# Shaping a nanobody against glutathione peroxidase

Glutathione peroxidase belongs to a family of enzymes that reduce peroxides. The site considered here consists mostly of loops, bordered by a strand and a helix.

Target sequence: MASIDSFSAPALAGEMVDFSRFRNQVVLIVNVASQCGYTPQYEGLEALYRDYKDRGFTVLGFPCDQFGHQEPGSASEIQDFCSRTYNVTFPLFAKIEVNGPHAHAIYTWLKNEKPGVLGTQGIKWNFTKFLLGRDGQVRARYGSSTKPEELRPAIEQALDDAPADPQP

Starting nanobody: QVQLQESGGGLVQAGGSLRLSCAASGTTIDFYDMGWYRQAPGKERELVAGIDEGGKANYADSVKSRFTISRDNAKNTVYLQMNSLKPEDTAVYYCAAAYPLDPDRLYWGQGTQVTVSS

Here is the predicted structure of the unmutated complex.
Amino acid sequence: MASIDSFSAPALAGEMVDFSRFRNQVVLIVNVASQCGYTPQYEGLEALYRDYKDRGFTVLGFPCDQFGHQEPGSASEIQDFCSRTYNVTFPLFAKIEVNGPHAHAIYTWLKNEKPGVLGTQGIKWNFTKFLLGRDGQVRARYGSSTKPEELRPAIEQALDDAPADPQP
Amino acid sequence: QVQLQESGGGLVQAGGSLRLSCAASGTTIDFYDMGWYRQAPGKERELVAGIDEGGKANYADSVKSRFTISRDNAKNTVYLQMNSLKPEDTAVYYCAAAYPLDPDRLYWGQGTQVTVSS
């Protein structure tokens, strides 16, 4: 059974990140954009990260240009925007696709694990969220209109669950 | 706001076929995920089939290989072809559309009765 530690991706700054480093953490994975009506959600995501990171929580942001061409910038332009406008300190990764034949493997996995209500898999818009438990498994999927603050009860519950057993 | 109207239900003998239609109005369905639910007497409403905007379908195990969901965006219509019908397929069938920005928000049709006699 795949888990979050089966994946890797290049960080926005370029270094390859092995997701085994997120083992035993609660993880929120979000596809993001800098020119979207939901872009102010960066503020709420940063608040979640700061409030919970010392309890074993992180946010992984994946810039994606597939929805209305709302993330066209280079890695340096994206980094500049996130740090200047929203003071983002949670991990950001290199721009990816989330749908289609070139979707990053982690998004293919996320969509298989938690499809939409009609059993369909496609990501529909920017700021779609996946919550993963400490066991590295996908717990829930949330649409763009679900604000980060609405996720606090689910994050609290995931943090209160027992950590995964030591690595096999 | 999308509105959905089902048609094509009725009474059919076991082993027979029906084709349900779901006509959408109020907006185009091009970007909506679409699907069919059913509710048998005394049971909860259950997903039968879904189809994404690009035409990729998924099915409940109980209907796999017997039912086919399809969409015709030019006609703003979704179909459910139901073959090899069984008495257990008797239910009210509902068309559903997932709001693109919050896919957990479903819009529902009024439902159409399908009755399969033994």
């Amino acid at each position: 059974m795949a888990s979050i530690d089966s994946f890797s991706a290049p960080a926005l700054a370029g270094e390859m990140v092995d997701f085994s480093r997120f083992r035993n953490q609660v993880v929120l994975i979000v596809n993001v954009a800098s020119q979207c009506g939901y872009t102010p959600q960066y503020e709420g995501l940063e608040a979640l990260y700061r409030d919970y990171k010392d309890r074993g929580f992180t946010v992984l942001g994946f810039p994606c240009d597939q929805f209305g061409h709302q993330e066209p910038g280079s890695a340096s332009e994206i980094q500049d925007f996130c740090s200047r406008t929203y003071n983002v300190t949670f991990p950001l990764f290199a721009k990816i696709e989330v749908n289609g034949p070139h979707a990053h493997a982690i998004y293919t996995w996320l969509k298989n694990e938690k499809p939409g209500v009609l059993g369909t898999q496609g990501i529909k818009w920017n700021f779609t969220k996946f919550l993963l438990g400490r066991d590295g498994q996908v717990r829930a999927r949330y649409g763009s209109s679900t604000k980060p603050e609405e996720l606090r009860p689910a994050i609290e519950q995931a943090l209160d669950d027992a950590p995964a057993d030591p690595q096999p | 706001q999308v509105q959905l109207q089902e048609s094509g239900g009725g009474l059919v003998q076991a082993g027979g076929s029906l084709r349900l239609s779901c006509a959408a109005s109020g907006t185009t369905i091009d970007f909506y995920d679409m699907g069919w639910y059913r509710q048998a007497p005394g049971k909860e409403r259950e997903l039968v089939a879904g189809i994404d905007e690009g035409g990729k379908a998924n099915y409940a195990d109980s209907v796999k290989s017997r039912f086919t969901i399809s969409r015709d965006n030019a006609k703003n219509t979704v179909y459910l072809q139901m073959n090899s019908l069984k008495p257990e397929d008797t239910a009210v069938y509902y068309c559903a559309a997932a709001y693109p920005l919050d896919p957990d928000r479903l819009y529902w049709g009024q439902g159409t009765q399908v009755t399969v006699s033994s």

None of these nanobodies has been made or tested, so all structures and binding effects are predictions. Numbering is sequential along each chain, without an antibody scheme.

At the start, the nanobody's framework residues Y37 and L47 meet target L118, while its three binding loops, CDR1 to CDR3, reach the surrounding surface. Each step makes replacements in the best design so far, called the reference.

## 1. D33R/G35W/E53D

Nanobody D33 hydrogen-bonds to target T120 and, like E53, forms a salt bridge with target K124. G35 grazes target L118.

The variant scores far below the reference and is dropped. It has no reliable modelled pose, though arginine may repel K124 and tryptophan may crowd L118.

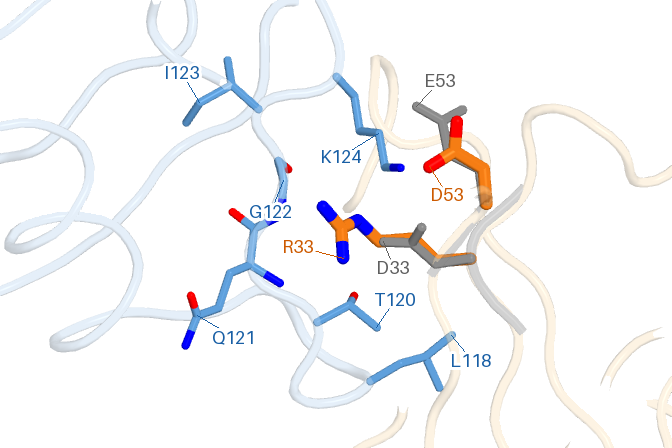
D33R and E53D overlaid on the reference pose, with old side chains gray, new ones orange, and target residues including T120 and K124 blue. Only one of the repeated predictions is pictured each time, with dashes for its possible hydrogen bonds; the discussion ignores those that don't recur across predictions.

## 2. I51M/L101E/P103D

Nanobody I51 brushes target T120. In CDR3, L101 rests against target W125 and makes backbone hydrogen bonds with S144 and S145, while P103 leans on target K124.

Predicted binding is improved, and this becomes the reference. E101 keeps the W125 contact and hydrogen-bonds to target Y38. D103 gains a salt bridge with target R141 and a backbone bond with V117, while M51 stays peripheral. The acids' new polar partners probably explain the gain, although this step does not separate the replacements.

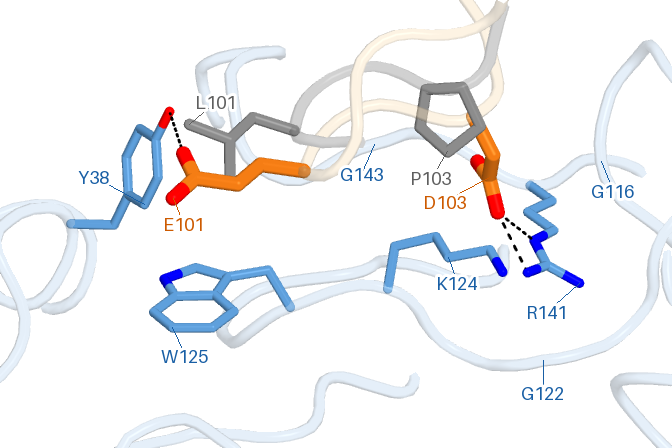
L101E and P103D beside target Y38, K124, W125 and R141.

## 3. D33I/P100Y/R105K

Nanobody D33 has polar contacts with target T120 and K124. P100 and R105 only skim target K124 and S145, respectively.

The combination is expected to enhance affinity and is carried forward. I33 lies against target L118 and T120, Y100 meets target W125, and K105 hydrogen-bonds to target T146. Nanobody D103 now also pairs with K124, so the design may gain nonpolar contact while still satisfying that charge.

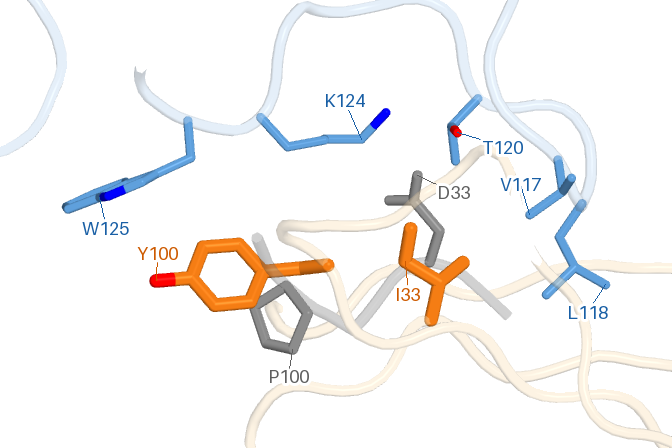
D33I and P100Y near target L118, T120 and W125.

## 4. I33V/G35R/D103F

Nanobody I33 contacts target L118 and T120, G35 sits near L118, and D103 bridges target K124 and R141.

Predicted binding is sharply reduced, so the reference stands. No dependable pose emerges, but phenylalanine cannot form salt bridges, and arginine may not fit in a glycine's space.

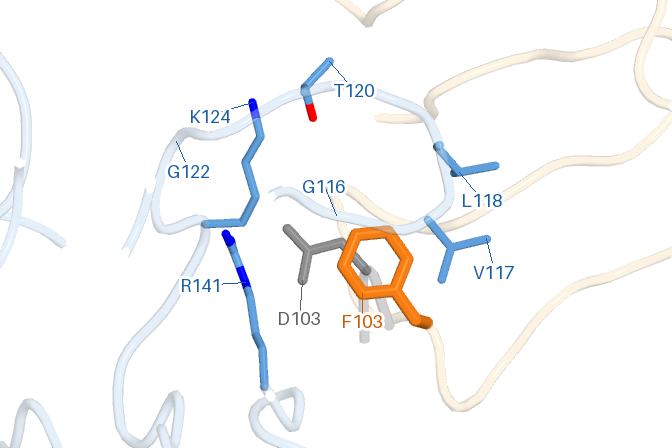
D103F among target V117, K124 and R141.

## 5. G35L/A97I/L106E

The nanobody's small G35 and A97 border target L118, while its L106 presses against target V117 and L118.

This set scores far below the reference and is discarded. Its placement is uncertain. Plausibly, the larger side chains crowd L118, while glutamate puts a charge against a hydrophobic patch.

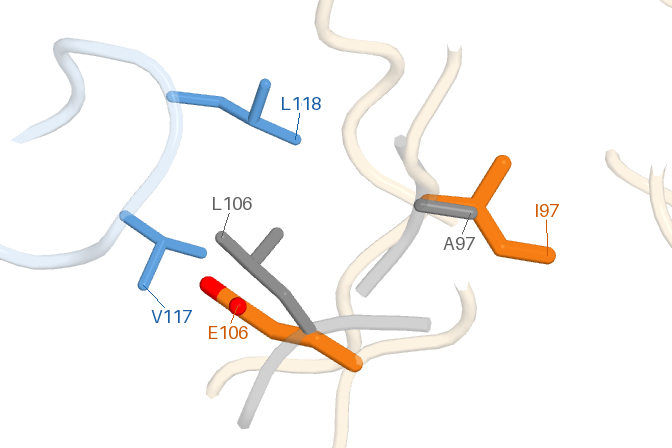
L106E and A97I overlaid on the reference pose beside target V117 and L118.

## 6. D102R

Nanobody D102 hydrogen-bonds to the backbone of target S144 and S145, and to the S145 side chain.

This replacement alone is expected to reduce affinity greatly and is not kept. Arginine finds no stable contact, and neighbouring E101 loses its bond to target Y38. A short carboxylate can accept hydrogen bonds from backbone amides and hydroxyls, a job for which the long, positive arginine seems poorly suited.

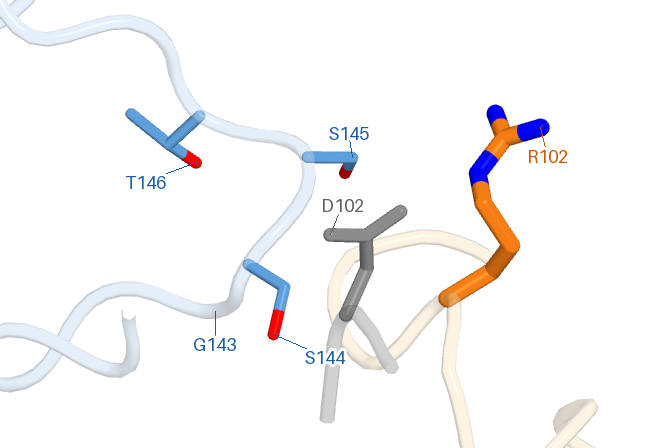
D102R next to target S144 and S145.

## 7. N58S/E101I/D102E

Nanobody N58 bonds to the backbone of target L118, E101 to target Y38, and D102 to target S144 and S145.

The reference stays, as predicted binding is much reduced. S58 keeps only a faint contact, I101 retains target W125 but loses the Y38 bond, and E102 holds S145 without S144. The lost hydrogen bonds probably add up, and nanobody D103 also loses its salt bridge to target K124.

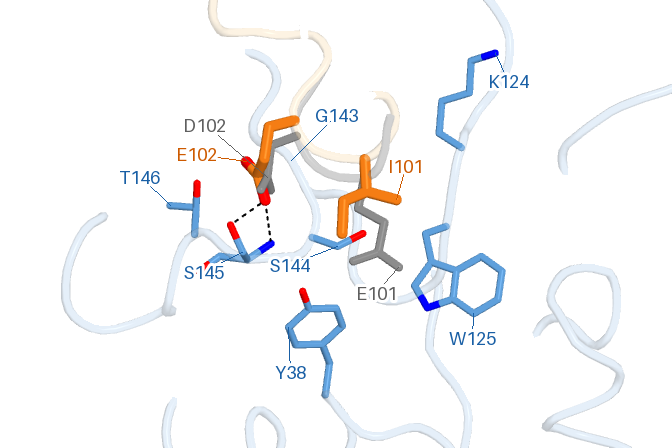
E101I and D102E with target Y38, W125, S144 and S145.

## 8. I33G/Y100D/D104N

Nanobody I33 touches target L118 and T120, and Y100 touches target W125. D104 lies against target Y142 and bonds to the G143 backbone.

Scoring far below the reference, the variant is set aside. Its contacts cannot be assigned reliably, but removing so much nonpolar surface is a likely cost.

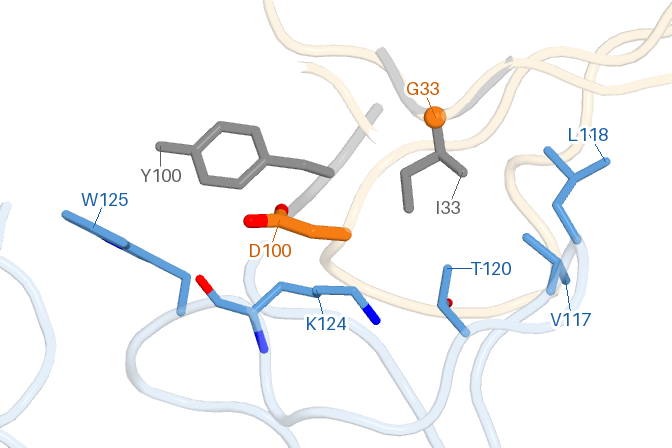
Y100D and I33G overlaid on the reference pose near target L118, T120 and W125.

## 9. D103N

Nanobody D103 pairs with target K124 and R141 and shares a backbone bond with V117. Asparagine has nearly the same shape but no charge.

Predicted binding is greatly reduced, so aspartate stays. N103 still touches V117 and K124, but the salt bridges and backbone bond disappear. This is good evidence that the charge itself matters.

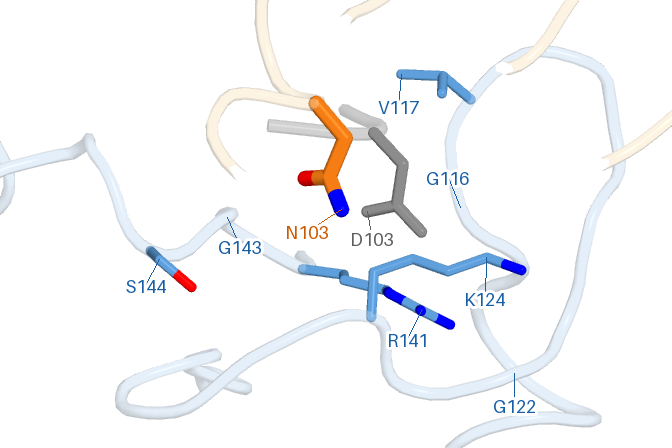
D103N beside target V117, K124 and R141.

## 10. E53P

In the current reference, E53 of CDR2 makes no lasting contact with the target.

The proline variant scores above the reference and takes its place. P53 makes no lasting contact either, and nanobody Y100 leaves target W125, now resting on target K124. The contacts do not explain the gain, though proline might stiffen CDR2 in a useful shape.

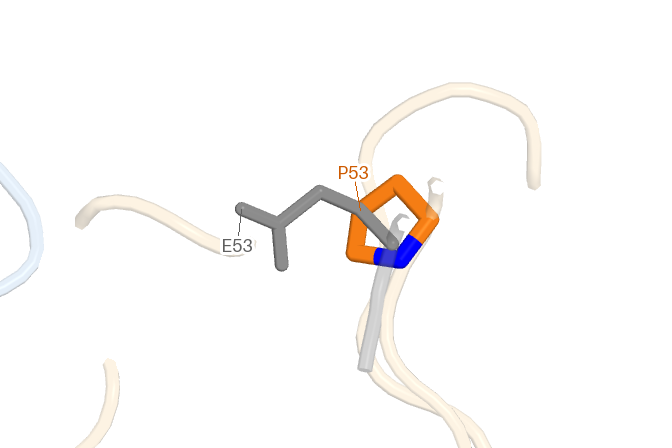
E53P, with no target residue close enough to draw.

## 11. I33Q/N58L/D104G

Nanobody I33 and N58 hold the target loop around L118. D104 rests against target R141 and Y142 and bonds to the G143 backbone.

These replacements are expected to reduce affinity severely and are rejected. Without a trustworthy pose, chemistry offers only clues: glutamine makes a hydrophobic contact polar, while leucine and glycine cannot form side-chain hydrogen bonds.

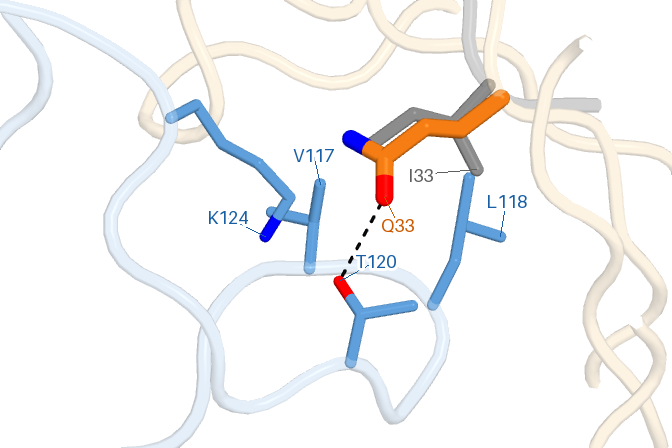
I33Q near target L118 and T120.

## 12. Y100H/D102Y/D104Y

Nanobody Y100 contacts target K124, while its D102 and D104 bond along the target backbone from G143 to S145.

The result scores far below the reference, which is retained. No clear binding arrangement is found. Bulky rings may be unable to reproduce the aspartates' close approach to the backbone.

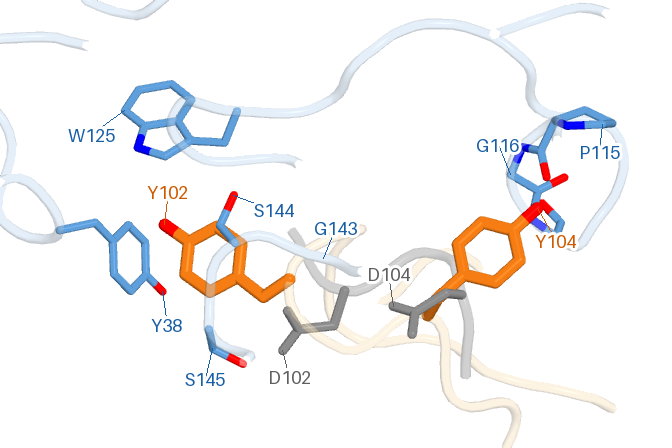
D102Y and D104Y overlaid on the reference pose by target G143, S144 and S145.

## 13. M34N/G50W/E101Y

Nanobody M34 and G50 lie at the edge of target L118. E101 bonds to target Y38 and rests on W125.

Predicted binding is strongly reduced, and nothing carries forward. Y101 touches target K124 and W125 but lacks the Y38 bond. Nanobody Y37 and N58 also lose their bonds to the L118 backbone, perhaps because tryptophan disturbs that loop's fit.

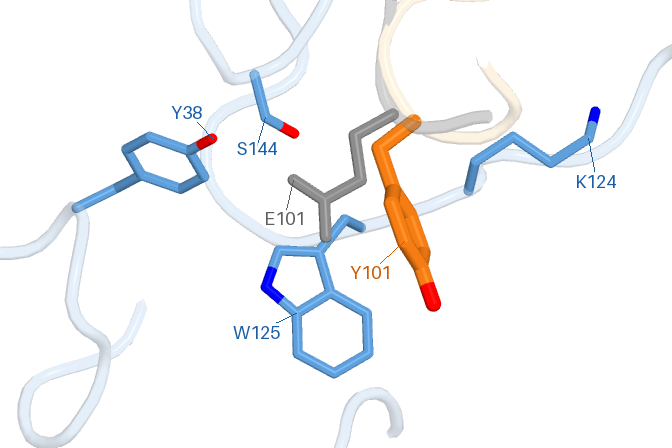
E101Y with target Y38, K124 and W125.

## 14. Y100L/E101R/D103E

Nanobody Y100 leans on target K124, E101 bonds to target Y38, and D103 pairs with target K124 and R141.

The variant scores below the reference and is not adopted. L100 keeps the K124 contact, and R101 touches target W125 while reaching Y38 through its own backbone. E103 forms neither salt bridge despite its charge, suggesting that length also matters there.

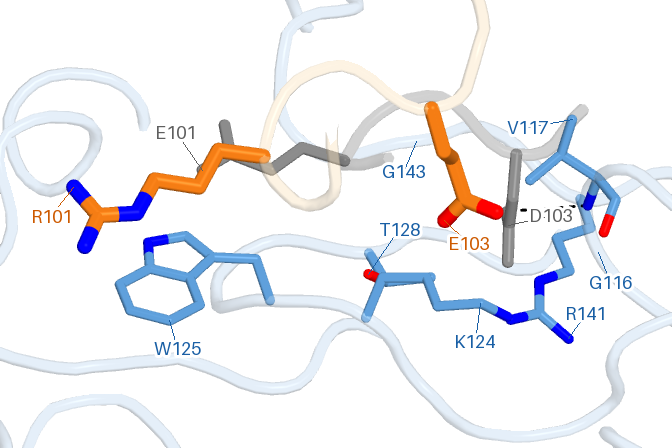
D103E and E101R near target K124, W125 and R141.

## 15. E101F

Nanobody E101 combines a hydrogen bond to target Y38 with contact to W125 and a backbone bond to S144.

Phenylalanine is expected to reduce affinity markedly, so glutamate remains. F101 preserves the W125 and S144 contacts and adds target K124, but loses the Y38 bond. Extra nonpolar contact apparently cannot make up for it.

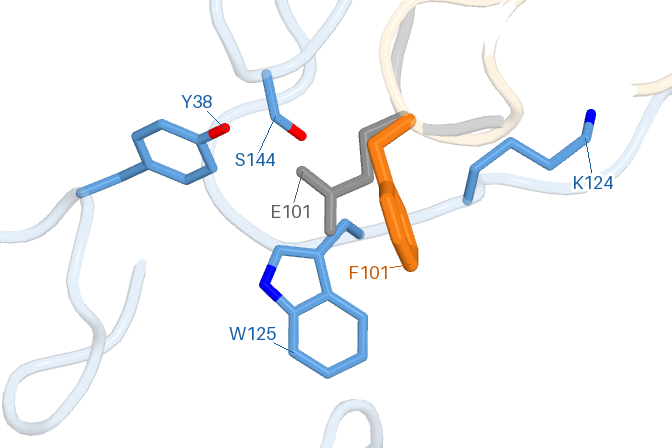
E101F beside target Y38, K124, W125 and S144.

## 16. G50P/A97M/K105E

Nanobody G50 and A97 graze target L118, and K105 lightly contacts target V117 and T146.

Predicted binding is heavily reduced, leaving the reference in place. The pose is unresolved, and such faint original contacts explain little. Proline may distort the nanobody's backbone, or methionine may crowd L118.

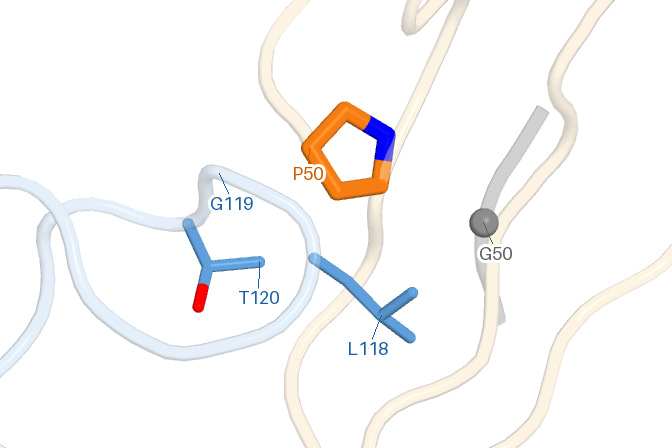
G50P near target L118, G119 and T120.

## 17. D104W

Nanobody D104 sits against target R141 and Y142 and hydrogen-bonds to the G143 backbone.

The variant scores far below the reference and is dropped. W104 keeps Y142 and bonds to target T146, but gives up R141 and G143, while nanobody D102 loses its bond to target S144. The large ring probably unsettles the neighbouring polar network.

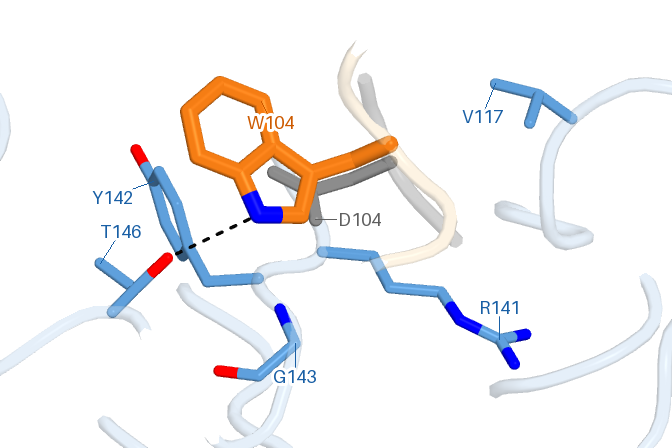
D104W among target R141, Y142, G143 and T146.

## What this target wants

The best design comes from step 10. It carries D33I/I51M/E53P/P100Y/L101E/P103D/R105K, has a confidently modelled interface and scores far above the start.

Final sequence: QVQLQESGGGLVQAGGSLRLSCAASGTTIDFYIMGWYRQAPGKERELVAGMDPGGKANYADSVKSRFTISRDNAKNTVYLQMNSLKPEDTAVYYCAAAYYEDDDKLYWGQGTQVTVSS

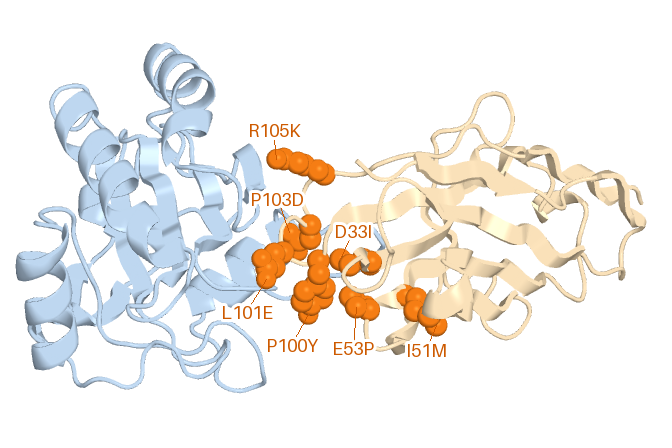
The final complex, with the target pale blue, the nanobody pale orange and side chains that differ from the start as orange spheres.

The predictions favor an acidic run in CDR3, with each position supported by a single replacement. Glutamate at 101 reaches target Y38 while lying against W125. Aspartate at 102 holds target S144 and S145, aspartate at 103 pairs with target K124 and R141, and aspartate at 104 bonds to the target's G143 backbone.

Around target V117 and L118, they favor hydrophobic nanobody residues I33, L47 and L106, with Y37 and N58 supplying hydrogen bonds to the target backbone. This evidence is less direct, resting on contacts and combined replacements. Proline is preferred over glutamate at nanobody position 53, despite making no steady contact.

The predictions argue against aromatic, neutral or positive replacements in the acidic run. They also suggest keeping nanobody positions 35, 50 and 97 small: every variant that enlarges one scores far lower, although always alongside other changes.